The target is a DUF3883 domain-containing protein from Enterococcus, possibly a single domain of it.

Target sequence: MGEEIVVKYEKNRLANYPNLARNVKQVSLTDDSLGYDIRSYNEDGTERQIEVKSTSSLKSKKLEFYLSANELQRAKILPNYLLYRVFDVEESPEIVMIESPFSIEKIDEIDITPTNYFVQIKTD

Starting antibody Fv, with VH and VL each numbered sequentially: VH: QVQLKESGPGLVQPSQTLSLTCTVSGFSITFYAVNWVRQATGRGLEWMGGVNSEGKTSYNSALKSRLTITRDTSKSQVFLKMHSLQSEDTATYYCARHYIDDPDDEDNSGAWGQGTTVTVSS VL: DIQMTQSPASLSASLGETVTIECRASEDIDPVVAWYQQKPGKSPQLLIYNADKLETGVPSRFSGSGSGTQYSLKINSLQSEDVASYFCQHHGNSPRTFGGGTKLELK

Modelled complex:
Amino acid sequence: MGEEIVVKYEKNRLANYPNLARNVKQVSLTDDSLGYDIRSYNEDGTERQIEVKSTSSLKSKKLEFYLSANELQRAKILPNYLLYRVFDVEESPEIVMIESPFSIEKIDEIDITPTNYFVQIKTD
Amino acid sequence: QVQLKESGPGLVQPSQTLSLTCTVSGFSITFYAVNWVRQATGRGLEWMGGVNSEGKTSYNSALKSRLTITRDTSKSQVFLKMHSLQSEDTATYYCARHYIDDPDDEDNSGAWGQGTTVTVSS
Amino acid sequence: DIQMTQSPASLSASLGETVTIECRASEDIDPVVAWYQQKPGKSPQLLIYNADKLETGVPSRFSGSGSGTQYSLKINSLQSEDVASYFCQHHGNSPRTFGGGTKLELK
């Protein structure tokens, strides 16, 4: 599971801050409406909101993945959103971390293509 | 199986530089922090420093001025370099995997190497 | 820096006895205290983390407790394989200080 790999990585990134490390948690297990997978922390104690996107494919320079509409909306407004791309998740995982990929400063550097539509037709 | 093994010289002269290698297997140092701990004969354990999963180092303030920890993730190795050795640096040196404070993770254990004894002889 | 003061430095006990080893922190700390067992000629092994959580595979006769500045390791019904040195460790902010150790021997 890509999320479990990231939890382990984050607890070991925070090796010098065990009080922060113990609070690293996969929050998507209890509330999937949050729009991210893992709550972690910077060394100063501020929150990291981590979205995990894993693949069995080997590391690539192109970062391509899918988001739900809720995930994208939350990613645009969360104050410390990060995306962790986990390549080769089943064998030799590698993490590529991207800070705030959907921020106003970076949005022109990415292509977002809608893939699904919710349709509602009023008949009266 | 998680294993760590320290290697380096057994005897070093005062004022010289100690270079030790910790070779690991059964886990990736890109995901686990590794610490260096030493134990002088007749004294307790002393944490020297470590390197986290991101590759960031931390050091015991008493040793920081002469201690450097590095790693080579492609070789699964962590290195310790300590300058200006003195007789009080005679000790058994261990590398150890950082334990994870996560009761839900069955791999939540700290594994230690067998240690390597370094004698600083004048 | 946080100093960990461990007592006693040595302890003799008989098989089947209950023994307690104390560790005092110089400051009020969160319960980020670990206990290690080191048998003669071997490297340390983790027994207890977060003051009271047993590491996988550790016999239930071992227990840890404490908060603030006072922490204890308790061994119920001492066995011959429990002959070792025991160390507490504060594993919070740097440095990660160890107690001075307790050498446990059989009478």

All structures and effects described here come from computational prediction, and none has been confirmed by experiment.

## Variant 1: VH 100, VL 32 and VL 96

Combining VH Ile100→Leu, VL Val32→Tyr and VL Arg96→Lys decreases predicted affinity relative to the starting design. In CDR-H3, Ile100 packs against target Lys8 and Lys11, whereas leucine lies against Asn12. The new tyrosine in CDR-L1 rests on target Pro18 and hydrogen-bonds to Asn19, residues that valine only grazes. Lys96 in CDR-L3 keeps the hydrogen bond to target Asn16 but loses the one to the Ala15 backbone.

Two salt bridges appear elsewhere, while VH Ala33 and Ser53 lose bonds to target Asn12 and Tyr9, respectively. The lost hydrogen bonds may outweigh the gains, but no single substitution can be blamed. The starting design remains the parent.

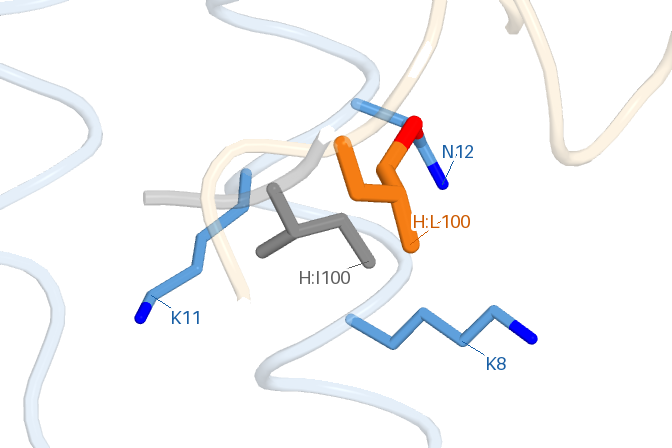
VH Ile100→Leu beside target Lys8, Lys11 and Asn12, with the old side chain in gray, the new one in orange and target residues in blue. The close-ups each come from a single predicted structure, whose polar contacts are dashed; the description keeps to bonds found in a majority of the models.

## Variant 2: VH 32, VH 53 and VL 30

With VH Tyr32→Val, VH Ser53→Tyr and VL Asp30→Gly, the model finds the antibody far less likely to bind and cannot place it reliably. In the parent, VH Tyr32 hydrogen-bonds to target Lys8, and VL Asp30 to Asn19. VH Ser53 in CDR-H2 nestles against target Tyr9 and Asn12 and bonds to the backbone of Tyr9, Asn12 and Arg13. A tyrosine ring may not fit so close to the backbone, although the other substitutions also remove polar groups. None is kept.

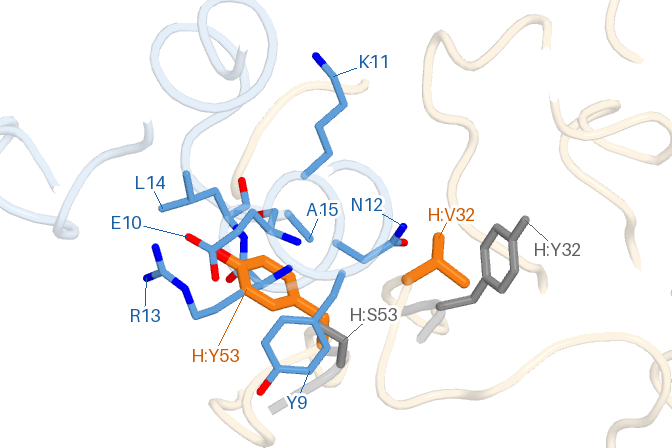
VH Ser53→Tyr and Tyr32→Val, overlaid on the parent's pose, with target residues Tyr9 through Ala15.

## Variant 3: VH 54 and VL 32

Predicted affinity increases when VH Glu54→Asp is paired with VL Val32→Tyr. The tyrosine packs against target Pro18 and Asn19 and hydrogen-bonds to Asn19 and Arg22, plausibly because its ring and hydroxyl span a gap that valine cannot. Asp54 retains the glutamate's packing on target Arg13 but sits near the like charge of Glu43.

The contacts point to the tyrosine as the likelier contributor, though it is not isolated here and does not rescue variant 1. Both substitutions enter the new parent.

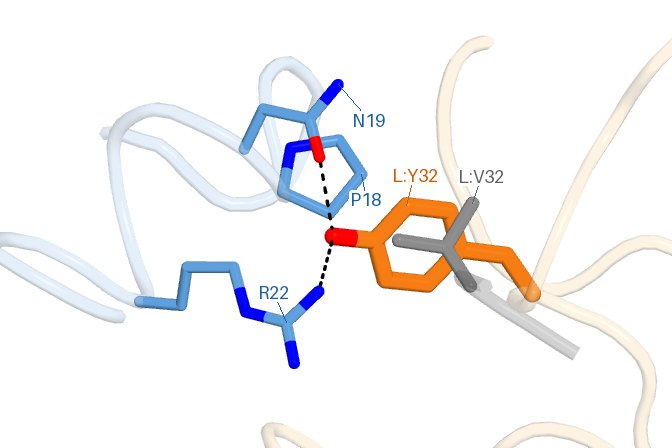
VL Val32→Tyr with target Pro18, Asn19 and Arg22.

## Variant 4: VH 32

VH Tyr32→Gly alone is expected to reduce affinity. This CDR-H1 tyrosine packs against target Lys8 and hydrogen-bonds to it, while glycine only brushes Asn12. VH Asp105 now contacts Lys8, but VH Arg97 also brings a positive charge near that lysine. The position appears to need a side chain large enough to lie against the target helix, and the parent keeps its tyrosine.

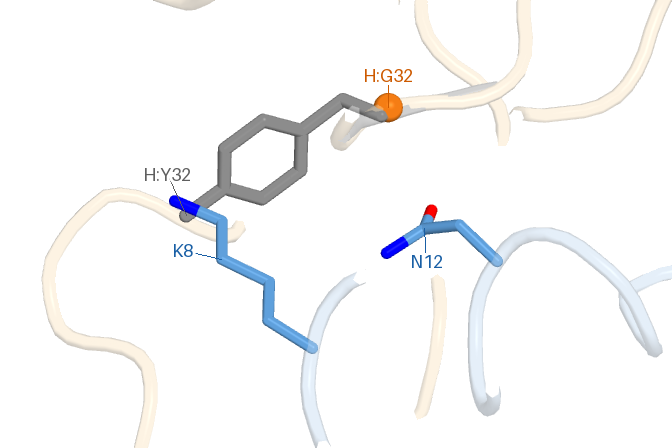
VH Tyr32→Gly with target Lys8 and Asn12.

## Variant 5: VH 32 and VL 32

The pair VH Tyr32→Leu and VL Tyr32→His lowers predicted affinity. Like glycine, leucine at VH 32 gives up the contacts with target Lys8, and VH Arg97 again approaches that like charge. Histidine at VL 32 still rests on target Pro18 but no longer bonds to Asn19 or Arg22, presumably because it is shorter. Either loss could account for the result, and the parent is unchanged.

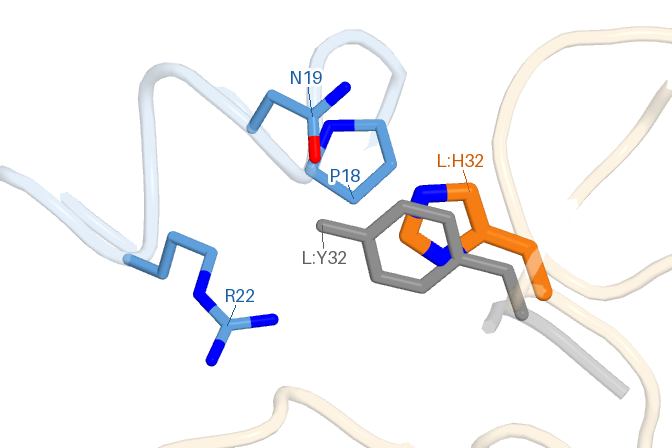
VL Tyr32→His with target Pro18, Asn19 and Arg22.

## Variant 6: VL 96

VL Arg96→Tyr causes a large decrease in predicted affinity. Arginine hydrogen-bonds to both target Asn16 and the Ala15 backbone, and tyrosine keeps only the Asn16 bond. A flexible, positively charged donor probably suits an exposed backbone carbonyl better than a rigid phenol does. Arg96 stays.

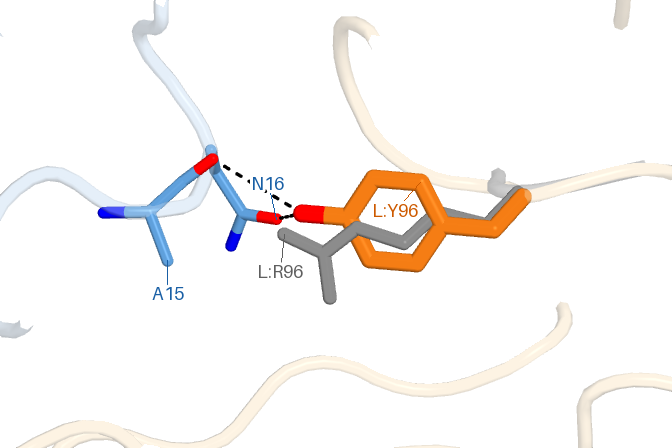
VL Arg96→Tyr with target Ala15 and Asn16.

## Variant 7: VH 31, VL 32 and VL 96

A variant carrying VH Phe31→Ser, VL Tyr32→Asn and VL Arg96→Lys is much less likely to bind, by the model. Phe31 in CDR-H1 covers a largely hydrophobic patch formed by target Ile5, Lys8, Tyr9, Pro93 and Ile95. Serine loses all of this packing and retains only the backbone hydrogen bond to Asn12.

The VL changes look milder. Asn32 still bonds to target Asn19 and Arg22, and Lys96 makes both of the arginine's hydrogen bonds. Uncovering the patch is therefore the most plausible cause, though it is not tested alone. The variant is discarded.

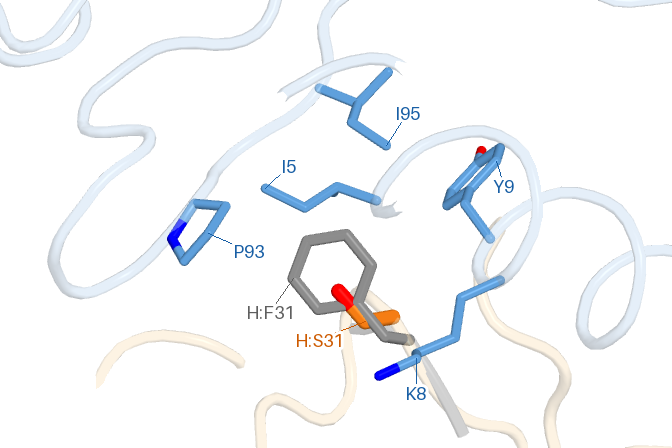
VH Phe31→Ser with target Ile5, Lys8, Tyr9, Pro93 and Ile95.

## Variant 8: VL 96

VL Arg96→Ala is expected to reduce affinity sharply, and no dependable complex is predicted. A methyl group cannot replace the arginine's hydrogen bonds to target Ala15 and Asn16. Together with variant 6, this suggests that a long donor here helps anchor VL on the target loop. The parent retains arginine.

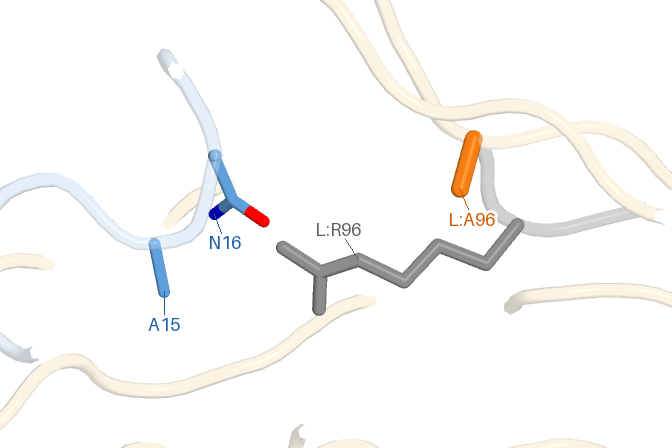
VL Arg96→Ala with target Ala15 and Asn16.

## Variant 9: VH 53

Predicted affinity falls steeply with VH Ser53→Trp, and the model settles on no clear binding mode. Serine fits closely against target Tyr9, Asn12 and Arg13, with its hydroxyl within reach of the backbone. The indole is probably too large for that space. This single substitution shows that a bulky residue here is enough to disrupt the modelled complex, and it is not adopted.

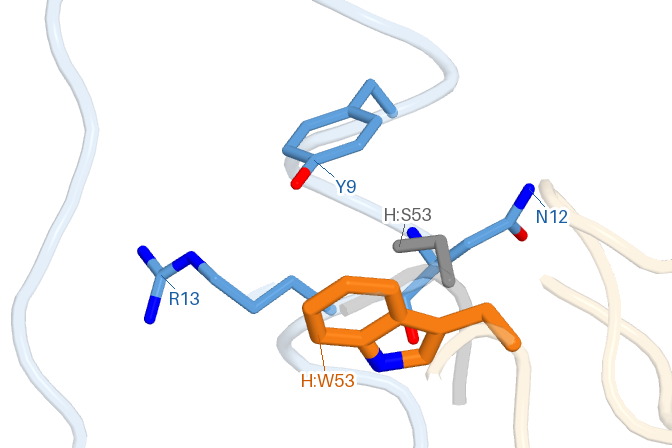
VH Ser53→Trp with target Tyr9, Asn12 and Arg13.

## Variant 10: VH 53 and VH 101

VH Ser53→Gly together with VH Asp101→Glu makes binding far less likely in the model. Glycine has no persistent contact with the target, so the serine's hydrogen bonds and packing disappear. VH Phe31 and Ala33 also lose their backbone bonds to target Asn12, and VH Tyr32 its bond to Lys8.

Position 101 only grazes target Lys11 with either acid, which points toward the glycine. Small size alone seems insufficient at VH 53, where the hydroxyl may hold the neighboring contacts in register. Neither substitution is kept.

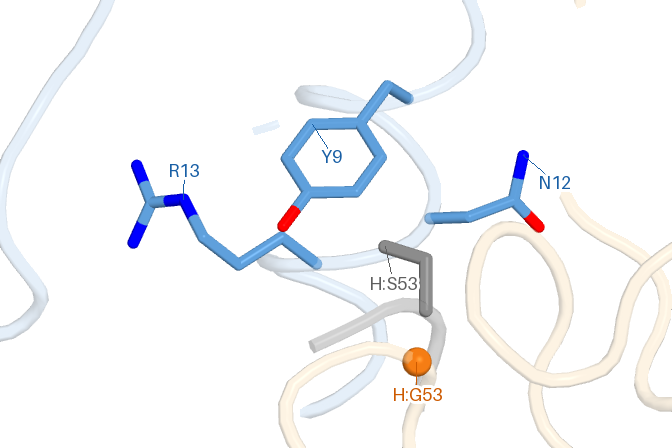
VH Ser53→Gly with target Tyr9, Asn12 and Arg13.

## Variant 11: VH 52, VH 56 and VH 58

Three CDR-H2 substitutions, VH Asn52→Arg, Lys56→Asn and Ser58→Thr, greatly decrease predicted affinity and leave the pose uncertain. In the parent, Asn52 bonds to the target Arg13 backbone, Lys56 forms a salt bridge with Glu43, and Ser58 lightly touches Asn16. Arginine could crowd or repel target Arg13, and a neutral residue at VH 56 cannot keep the salt bridge. These effects cannot be separated, and the parent stands.

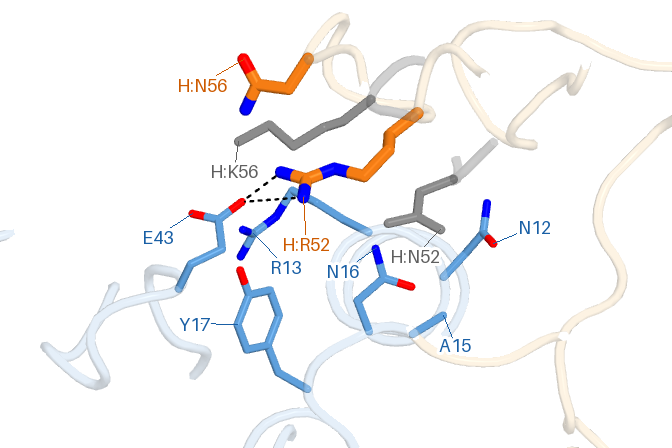
VH Asn52→Arg and Lys56→Asn with target Asn12, Arg13, Ala15, Asn16, Tyr17 and Glu43.

## Variant 12: VH 53 and VL 93

The combination of VH Ser53→Leu and VL Asn93→Met is expected to reduce affinity substantially, with no trustworthy placement on the target. VL Asn93 has only marginal contact with target Asn16 and Pro18 in the parent. Leucine at VH 53 is the stronger suspect, since it adds bulk and cannot make the serine's side-chain hydrogen bonds. Both changes are dropped.

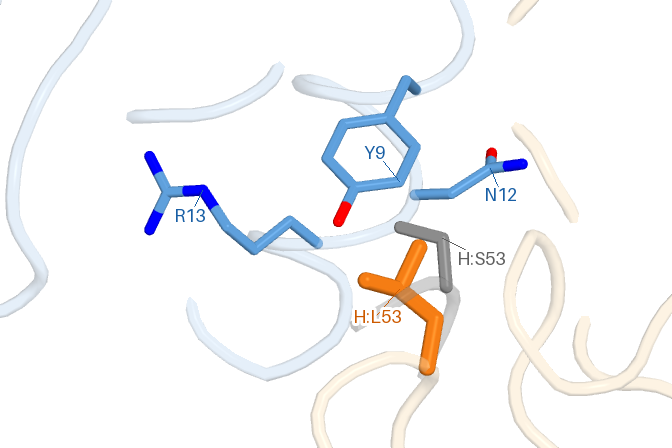
VH Ser53→Leu with target Tyr9, Asn12 and Arg13.

## Variant 13: VH 31

VH Phe31→Ile increases predicted affinity. Isoleucine preserves the packing on target Ile5, Lys8, Tyr9 and Ile95, but loses contact with Pro93 and the backbone bond to Asn12. VH Tyr32 trades its contacts with target Lys8 for packing on Asn12, VH Asp105 packs against Lys8, and VH Ser53 loses its backbone bond to Asn12.

These contacts do not readily explain the gain. Compared with the serine in variant 7, however, the result suggests that the patch needs a hydrophobic side chain, which need not be aromatic. This variant becomes the parent.

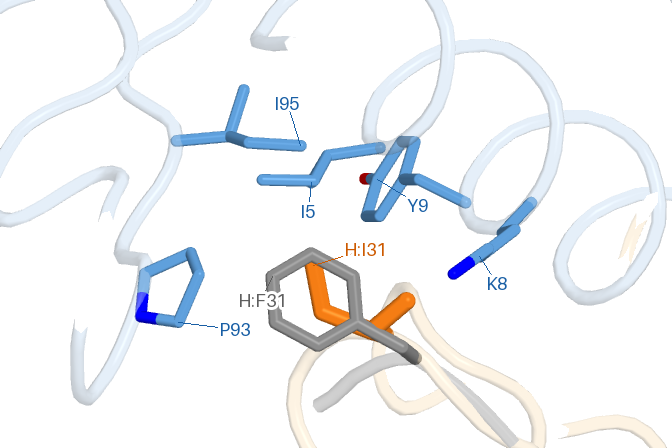
VH Phe31→Ile with target Ile5, Lys8, Tyr9, Pro93 and Ile95.

## Variant 14: VH 99, VH 100 and VL 94

Together, VH Tyr99→Lys, VH Ile100→Leu and VL Ser94→Ala are expected to enhance affinity. Leu100 keeps the packing on target Lys11 and exchanges Ala15 for Asn12. VL Ala94 makes a backbone hydrogen bond to target Asn16, which serine scarcely reaches, while VL Arg96 now bonds only to Ala15. Neither residue at VH 99 has a lasting target contact.

A closer fit at Asn12 and Asn16 may underlie the gain, but no substitution can be credited individually, and Leu100 also occurs in the unfavorable variant 1. All three are carried forward.

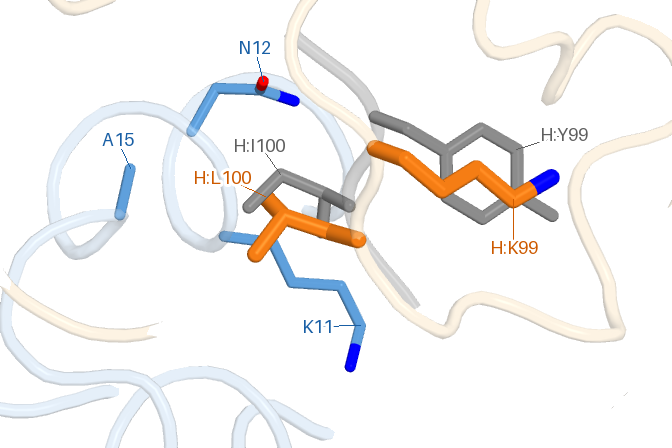
VH Ile100→Leu and Tyr99→Lys with target Lys11, Asn12 and Ala15.

## Variant 15: VH 30, VH 52 and VL 96

Predicted affinity is essentially unchanged by VH Thr30→Ser, VH Asn52→Leu and VL Arg96→Lys. Position 30 stays peripheral, near target Tyr9 and Pro93, and Leu52 replaces a hydrogen bond to the Arg13 backbone with packing on that residue. Lys96 bonds to both target Ala15 and Asn16, and VH Ser58 gains a bond to Asn16. Meanwhile VL Asn93 and Ala94 lose contacts with Asn16, and VL Tyr32 loses a bond to Pro18. Gains and losses appear to balance, so the parent is retained.

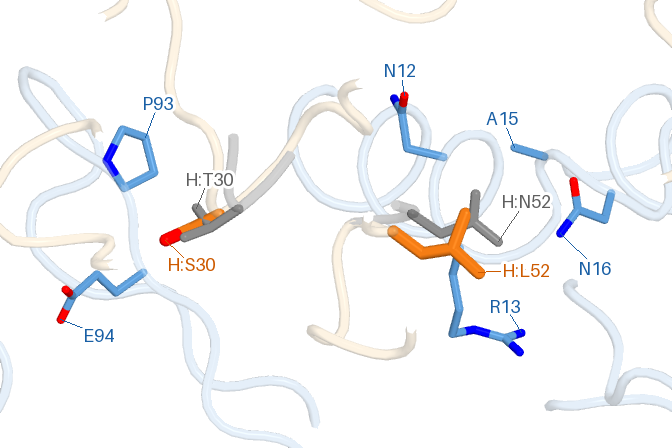
VH Asn52→Leu and Thr30→Ser with target Asn12, Arg13, Ala15, Asn16, Pro93 and Glu94.

## Overall result

Variant 14 is the best design, with a confidently modelled interface and much higher predicted affinity than the start. It carries VH Phe31→Ile, Glu54→Asp, Tyr99→Lys and Ile100→Leu, along with VL Val32→Tyr and Ser94→Ala.

Final sequence: VH: QVQLKESGPGLVQPSQTLSLTCTVSGFSITIYAVNWVRQATGRGLEWMGGVNSDGKTSYNSALKSRLTITRDTSKSQVFLKMHSLQSEDTATYYCARHKLDDPDDEDNSGAWGQGTTVTVSS VL: DIQMTQSPASLSASLGETVTIECRASEDIDPYVAWYQQKPGKSPQLLIYNADKLETGVPSRFSGSGSGTQYSLKINSLQSEDVASYFCQHHGNAPRTFGGGTKLELK

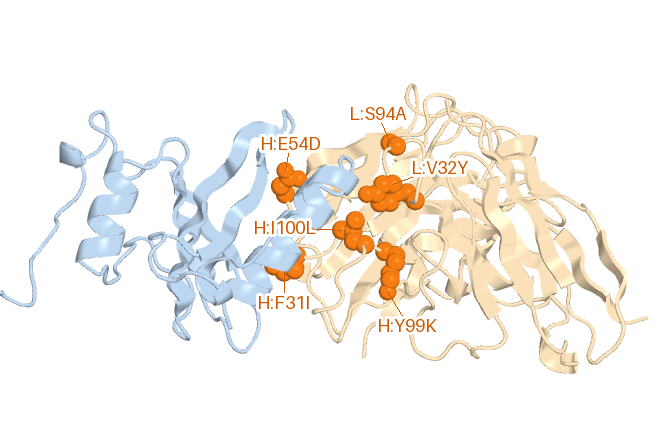
The final complex, with the target in pale blue, the antibody in pale orange and side chains that differ from the start as orange spheres.

## What the predictions favor

Along the target helix from Ile5 to Arg13, the predictions favor a hydrophobic residue at VH 31, with isoleucine ahead of phenylalanine, and tyrosine at VH 32. They favor serine at VH 53, small and able to hydrogen-bond to the target backbone. The best design also packs VH Leu100 against target Lys11 and Asn12, and pairs VH Asp105 with Lys8 and VH Lys56 with Glu43, although these contributions are not isolated.

At target Ala15 and Asn16, the model prefers a long, positively charged donor at VL 96. Arginine serves, and lysine is tolerated in one combination. Tyrosine at VL 32 appears well suited to cover target Pro18 and bond to Asn19.

The changes to avoid are bulky residues or glycine at VH 53, alanine or tyrosine at VL 96, and smaller residues at VH 32. With less certainty, the predictions also disfavor a small polar residue at VH 31, and arginine at VH 52 combined with loss of the VH Lys56 salt bridge.